Client: What surface does the binder cover? The target is a DeoR family transcriptional regulator from Phenylobacterium aquaticum, possibly just one domain of it.

Target sequence: MIEYDESHQRAAIQLASDYLLRAVGAANRHLGGDLTRGAVIMGVIQANIRPTAPGGPEHFGPPCLRPVSGGALAAMLGIPAETVRRKVKTLIEEGYLVRVHGGLTVPAEVLARPEISRLVRANYVNLRRLFRQLQRVGVDLGATSLRPEAALET

Starting binder, a minibinder of 69 residues: MEEDEREFREKVRYVRDPELRRFLEALFSIYKSAYERNPGDPEYVAFLRAHVRLFRLFLFFFILPFFSR

Co-folded model of the target and the binder:
Amino acid sequence: MIEYDESHQRAAIQLASDYLLRAVGAANRHLGGDLTRGAVIMGVIQANIRPTAPGGPEHFGPPCLRPVSGGALAAMLGIPAETVRRKVKTLIEEGYLVRVHGGLTVPAEVLARPEISRLVRANYVNLRRLFRQLQRVGVDLGATSLRPEAALET
Amino acid sequence: MEEDEREFREKVRYVRDPELRRFLEALFSIYKSAYERNPGDPEYVAFLRAHVRLFRLFLFFFILPFFSR
């Protein structure tokens, strides 16, 4: 709604860049200390979640779980297919991924694990930081209810 | 940028908190405006596109509660 001049726009993008670096760091810290491992896990989760609801942009519906092939995952991440294959093999052995008909999925019980909850909470802390920093430079995007508990409860 | 926008909007629809959803849409609008204001700066445009792709990768953290219910 509000159009920002170029100075505010550049400041907001710089602050969002700081948030993205923090988000990468949190993923690295909570998904095993290996950025490639973390990227593979996040890539499978992101690819598994597909909107299929016909109700239009304003309706919530449960996302369709769609398996992803290792090749599609490698293309999405921009990582060599052999590297993805090795990480996938390890993650299957650890129980983080399951190969099903049609590709790779993340089991629902993995998504409920404490490290995932900690990552989600860390992300909300970083978003609140971004929100406060944006307010300080005159960019108000109106996100006063950024809480992990609110996202989980509603 | 059209493909990036479509992917972002499709995923953000699953963010249950309406204020967070509005925040993410507003932030993306800032990126889109920056892209439109700088057509002659391909390095900056590439930088902006990389940011949007990273936001898409992290969007699932805002929709995971669907799967825990």

Consultant: It covers a broad, largely hydrophobic surface of helices and flanking loops. The binder's second and third helices lie against target residues such as I13, A16, L20, M42 and L127, while its first helix reaches the target's Q46 and P51. All the structures and changes in binding here come from computation, not experiment.

Client: What does R37→Y do, in the binder's second helix?

Consultant: It is predicted to be severely damaging. R37 hydrogen bonds to the backbone of target Y4, and with tyrosine the binder cannot be placed reliably. A rigid ring probably cannot stand in for arginine's long, flexible hydrogen bond donor.

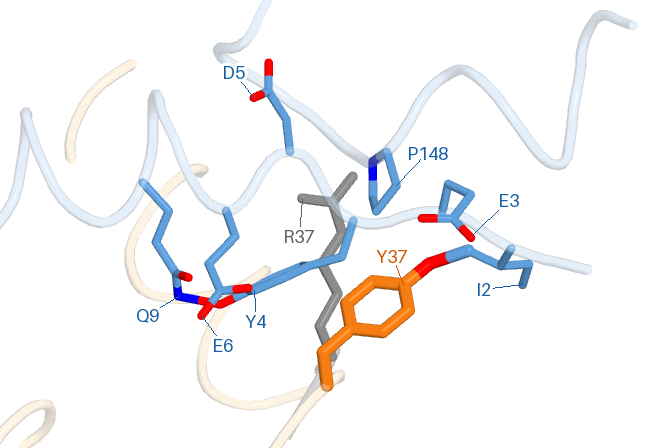
R37→Y near target Y4 and Q9, with the old side chain gray, the new one orange and target residues blue. Dashes in these pictures mark polar contacts in a single prediction; only those that persist from model to model count as bonds in the text.

Client: And F67→A, at the end of the third helix?

Consultant: That is expected to enhance affinity, and it becomes the best design so far. F67 rests against target I49 and P63, whereas alanine makes no lasting contact. Elsewhere, binder D17 gains target R147 and binder E19 gains target A143 and T144, though some contacts with target L141 and R10 go. Removing the ring may let the binder settle differently.

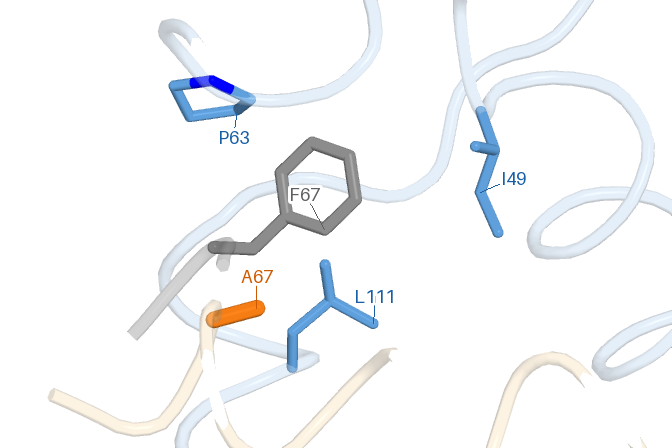
F67→A with target I49, P63 and L111.

Client: With A67 in place, what about K11→R in the first helix?

Consultant: Predicted binding is weaker. Both side chains touch target Q46 and hydrogen bond to its backbone, but the arginine also lies near the positive charge of target R50. Repulsion may contribute, as may the loss of binder R22's hydrogen bond to target G142.

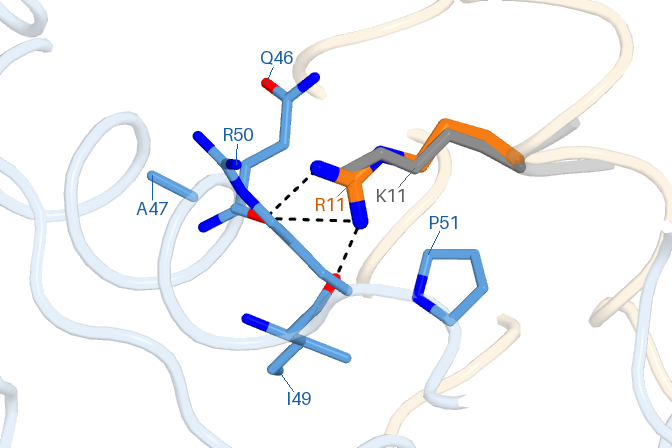
K11→R with target Q46, R50 and P51.

Client: How does S33→L fare, in the second helix?

Consultant: It is far inferior by the score. Serine hydrogen bonds to target Q9, while leucine only grazes target Y4 and Q9. The likely cost is giving up a polar contact for a hydrophobic group that finds little to lie against.

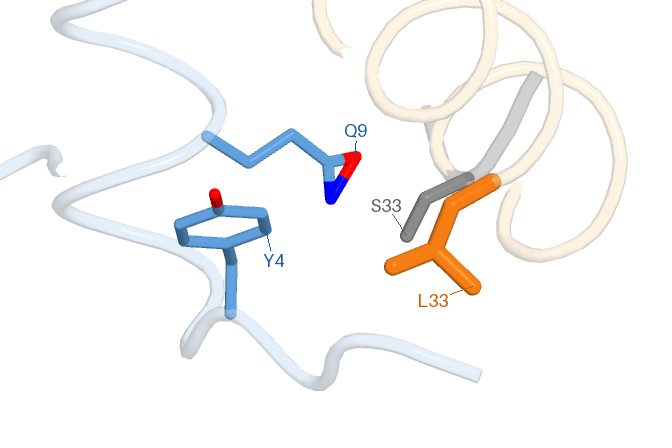
S33→L with target Y4 and Q9.

Client: What happens with F55→K, in the third helix?

Consultant: It is expected to reduce affinity sharply. F55 lies against target A16, Y19 and L20, and the lysine variant has no dependable bound arrangement. This hydrophobic patch presumably misses the broad ring and offers little to a charge.

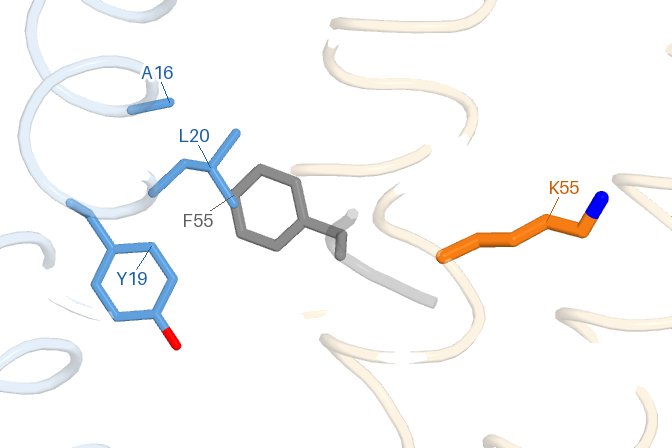
F55→K, laid onto the earlier design's pose, with target A16, Y19 and L20.

Client: And H51→N, one turn earlier?

Consultant: It is predicted to be tolerated, with no real gain, so H51 stays. Histidine touches target S17 and L20, and asparagine keeps only the latter, which suggests the S17 contact is dispensable. Binder D17 also lets go of target R147 and bonds to target S145, without a net penalty.

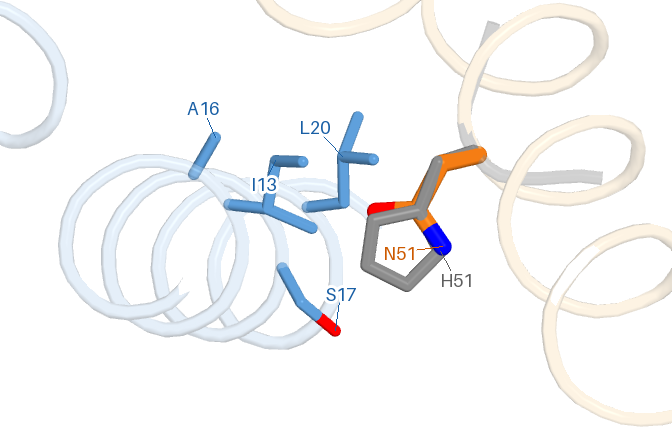
H51→N with target I13, A16, S17 and L20.

Client: What about D17→Q, in the loop after the first helix?

Consultant: Predicted binding is weaker. Aspartate forms a salt bridge with target R147, whereas neutral glutamine merely brushes target Y124 and L146. The negative charge seems useful beside this target loop, although the previous design suggests that the particular pairing can be replaced.

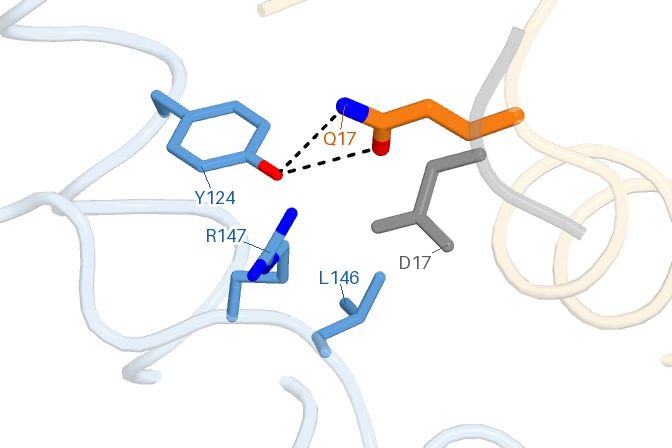
D17→Q with target Y124, L146 and R147.

Client: What does I30→A do, in the second helix?

Consultant: The mutation is predicted to be highly damaging. Isoleucine nestles among target Y4, A12 and I13, and with alanine the complex becomes uncertain. A methyl group is probably too small to fill that hydrophobic space.

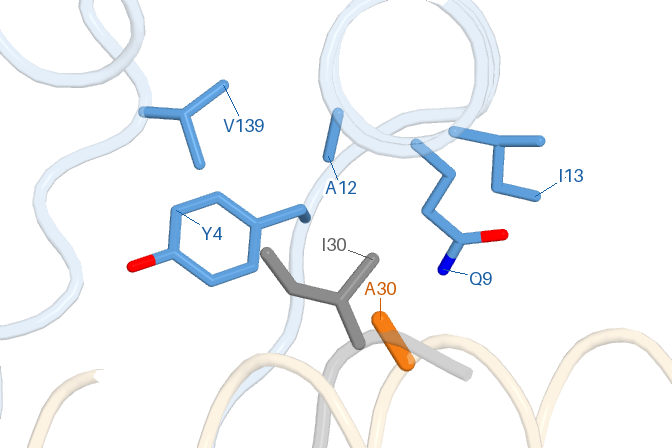
I30→A with target Y4, Q9, A12, I13 and V139.

Client: Back at binder position 55, how is F55→L?

Consultant: Predicted binding is much weaker. Leucine loses the ring's contact with target A16 and only skims target Y19 and L20. Taken with the lysine result, this suggests that the patch needs the size and flat shape of phenylalanine, beyond hydrophobicity alone.

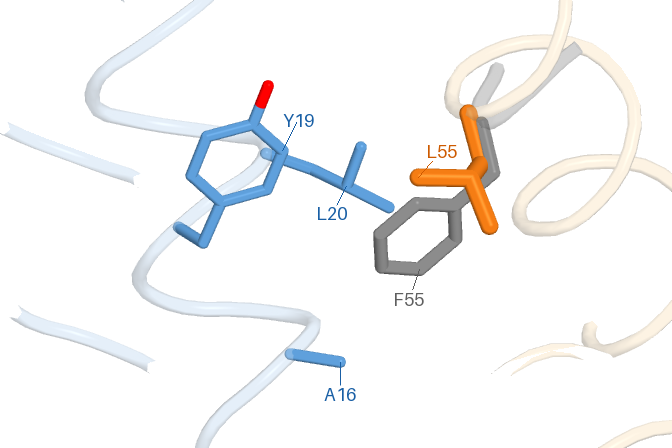
F55→L with target A16, Y19 and L20.

Client: And E19→Q, early in the second helix?

Consultant: It is inferior by the score. Glutamate touches target A143 and hydrogen bonds to the backbone of target T144, while glutamine bonds to target S145 instead. Binder D17 and R22 also lose contacts with that loop. A carboxylate may hold it better than an amide does.

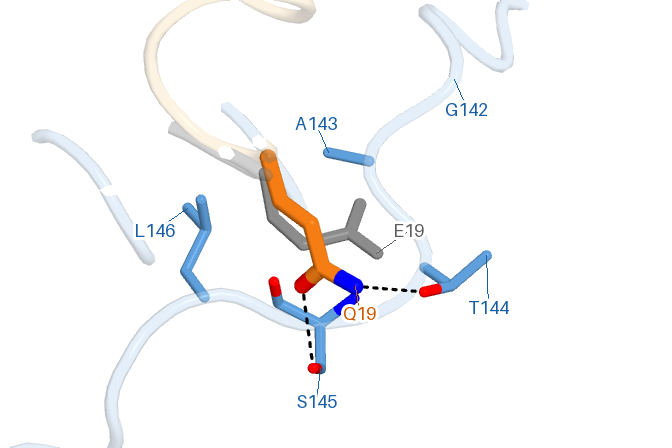
E19→Q with the target loop from G142 to L146.

Client: What is the prediction for F55→V?

Consultant: It is expected to reduce affinity greatly, and no trustworthy bound structure emerges. Valine is shorter than leucine and presumably cannot span target A16, Y19 and L20 as the ring does. Its branching near the backbone also suits a helix less well.

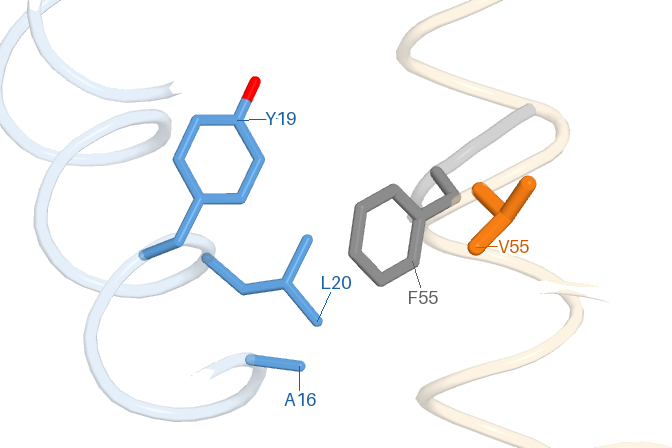
F55→V, laid onto the earlier design's pose, with target A16, Y19 and L20.

Client: How about F47→L, in the third helix?

Consultant: That is far inferior by the score. Phenylalanine reaches target I13, but leucine has no consistent contact with the target. The ring's extra reach probably helps cover that hydrophobic side chain, and it may also support the binder's own fold.

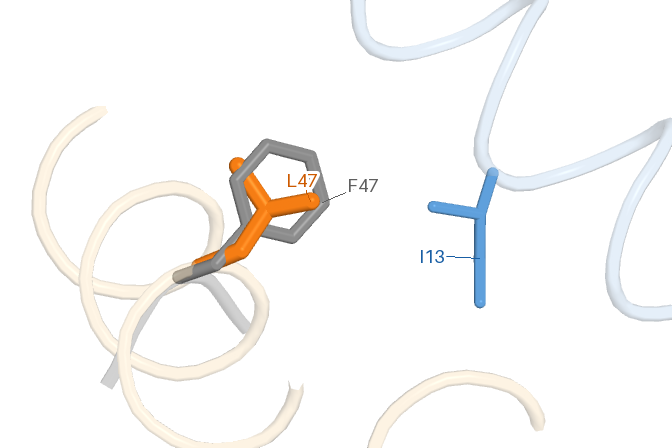
F47→L with target I13.

Client: And F62→Y, later in that helix?

Consultant: It is predicted to be strongly damaging. Phenylalanine sits against target N123 and L127. Tyrosine keeps L127, trades N123 for target Y124 and hydrogen bonds to target Y19. The contacts alone do not explain so large a drop, though accommodating the hydroxyl may push the ring out of position.

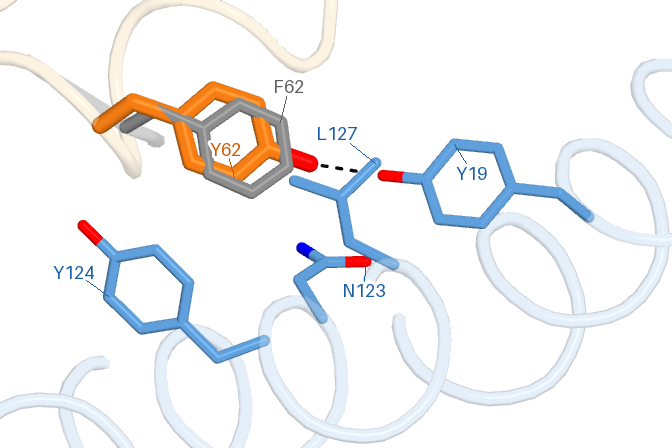
F62→Y with target Y19, N123, Y124 and L127.

Client: What does A34→D do, in the second helix?

Consultant: Predicted binding is far weaker. Alanine fits against target Q9, whereas aspartate meets the hydrophobic target I13. This spot probably has little room for a larger side chain, and a charge would be costly to bury there.

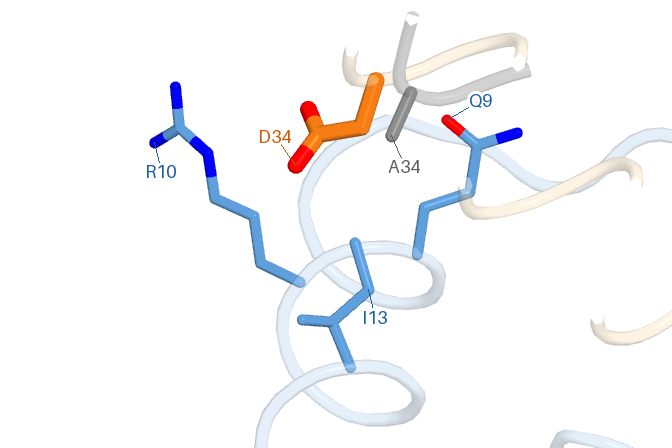
A34→D with target Q9, R10 and I13.

Client: What about R69→K, the binder's last residue?

Consultant: It is predicted to be tolerated, scoring about the same, and is not kept. R69 bonds to the backbone of target E153 in the starting design, but in the best design so far it has no persistent partner, and neither does lysine. Exchanging positive residues at a free end plausibly matters little.

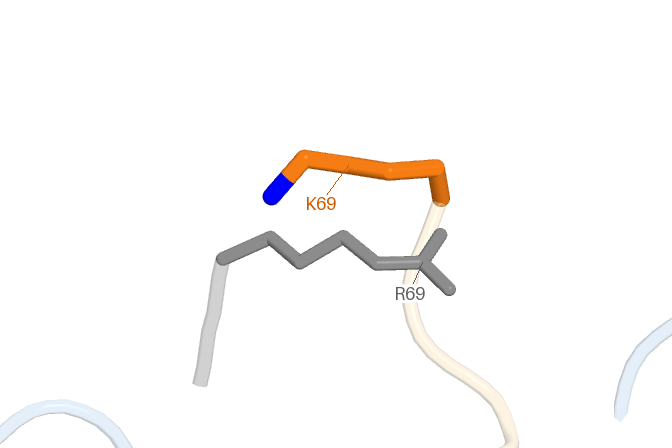
R69→K, with the old binder laid onto the new pose and no target residue close enough to be drawn.

Client: And S33→Q?

Consultant: It is predicted to be advantageous, and joins A67 in the best design so far. Serine's hydrogen bond to target Q9 gives way to glutamine's bonds with the backbone of target I2 and Y4. The longer polar side chain appears to reach the target's N-terminal stretch, with bonds that leucine's side chain cannot make.

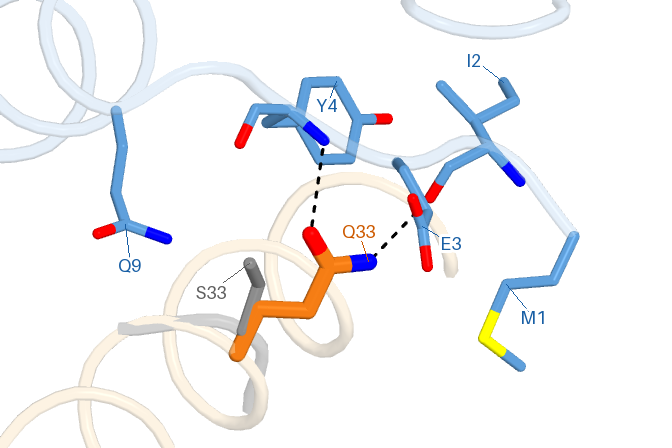
S33→Q with target M1, I2, E3, Y4 and Q9.

Client: On that background, how does Y31→F fare in the second helix?

Consultant: It is inferior by the score. Both rings contact target I13 and A16, although neighbouring binder I30 loses its contact with I13. The hydroxyl has no evident partner on the target, so the reason is unclear; it may help position the binder's helices.

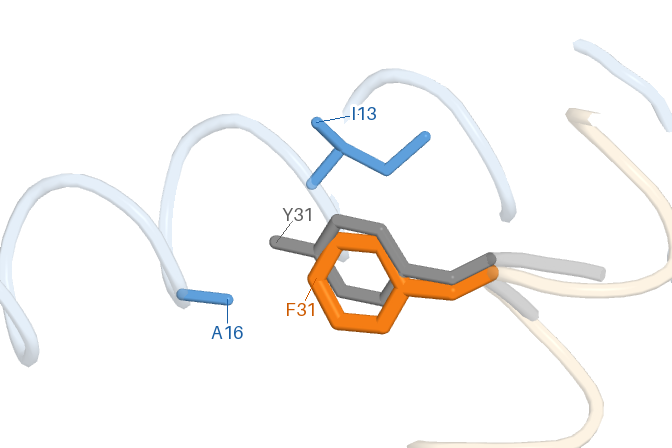
Y31→F with target I13 and A16.

Client: What about L48→V, in the third helix?

Consultant: It is expected to reduce affinity. Leucine touches target I13, while valine makes no stable contact, and binder Y31 also slips away from target A16. The shorter side chain probably loosens the hydrophobic cluster here.

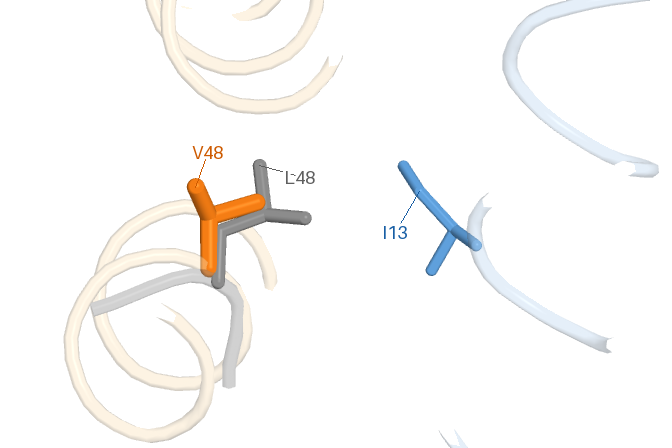
L48→V with target I13.

Client: And A34→Y?

Consultant: It is predicted to be very damaging. Alanine lies close against target Q9, and with tyrosine the binder finds no convincing placement. Together with the aspartate result, this points to a space that suits only a small side chain.

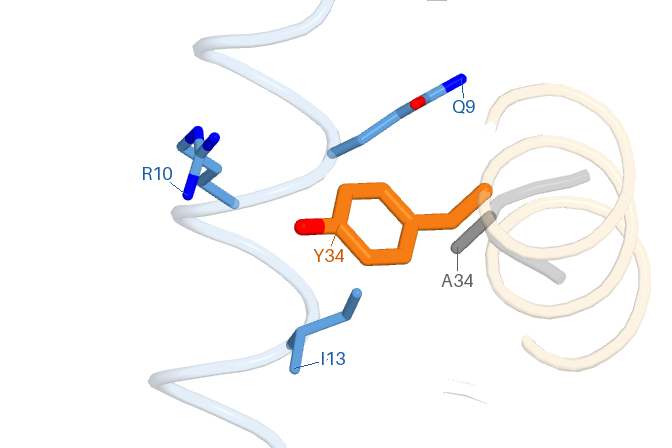
A34→Y with target Q9, R10 and I13.

Client: Which design is best overall?

Consultant: The one carrying F67→A and S33→Q. It is far superior to the start by the score, and its interface is predicted with confidence.

Final binder: MEEDEREFREKVRYVRDPELRRFLEALFSIYKQAYERNPGDPEYVAFLRAHVRLFRLFLFFFILPFASR

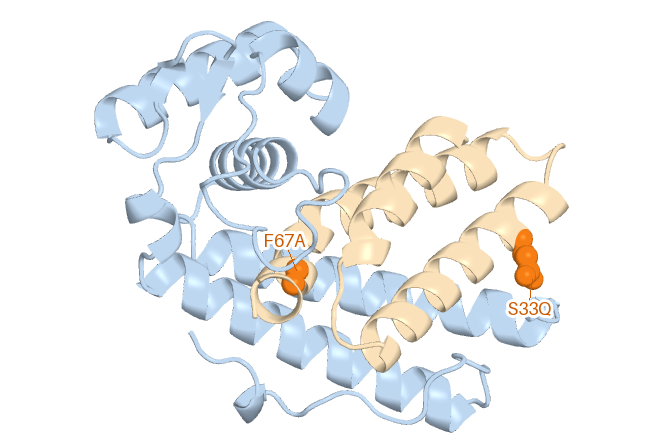
The whole final complex, with the target pale blue, the binder pale orange and the side chains that differ from the start as orange spheres.

Client: So what does this target want from a binder?

Consultant: The predictions favor full-sized hydrophobic side chains around target I13, A16 and L20: on the binder, I30, Y31, F47, L48 and especially F55. They also favor phenylalanine at binder position 62, against target L127. Binder F23, F58 and F61 extend the modelled hydrophobic interface, but no mutation tests them.

At the edges, they favor long hydrogen bonding side chains, binder Q33 and R37, for the target's N-terminal backbone, and acidic binder D17 and E19 beside the target loop from A143 to R147. Alanine is preferred at binder positions 34 and 67, and lysine over arginine at 11. Positions 51 and 69 accept the conservative replacements tried.

The changes to avoid are shrinking the central hydrophobic residues, putting charge or bulk at 34, placing leucine at 33 or tyrosine at 37, neutralizing the acidic pair, and adding a hydroxyl at 62 or removing the one at 31.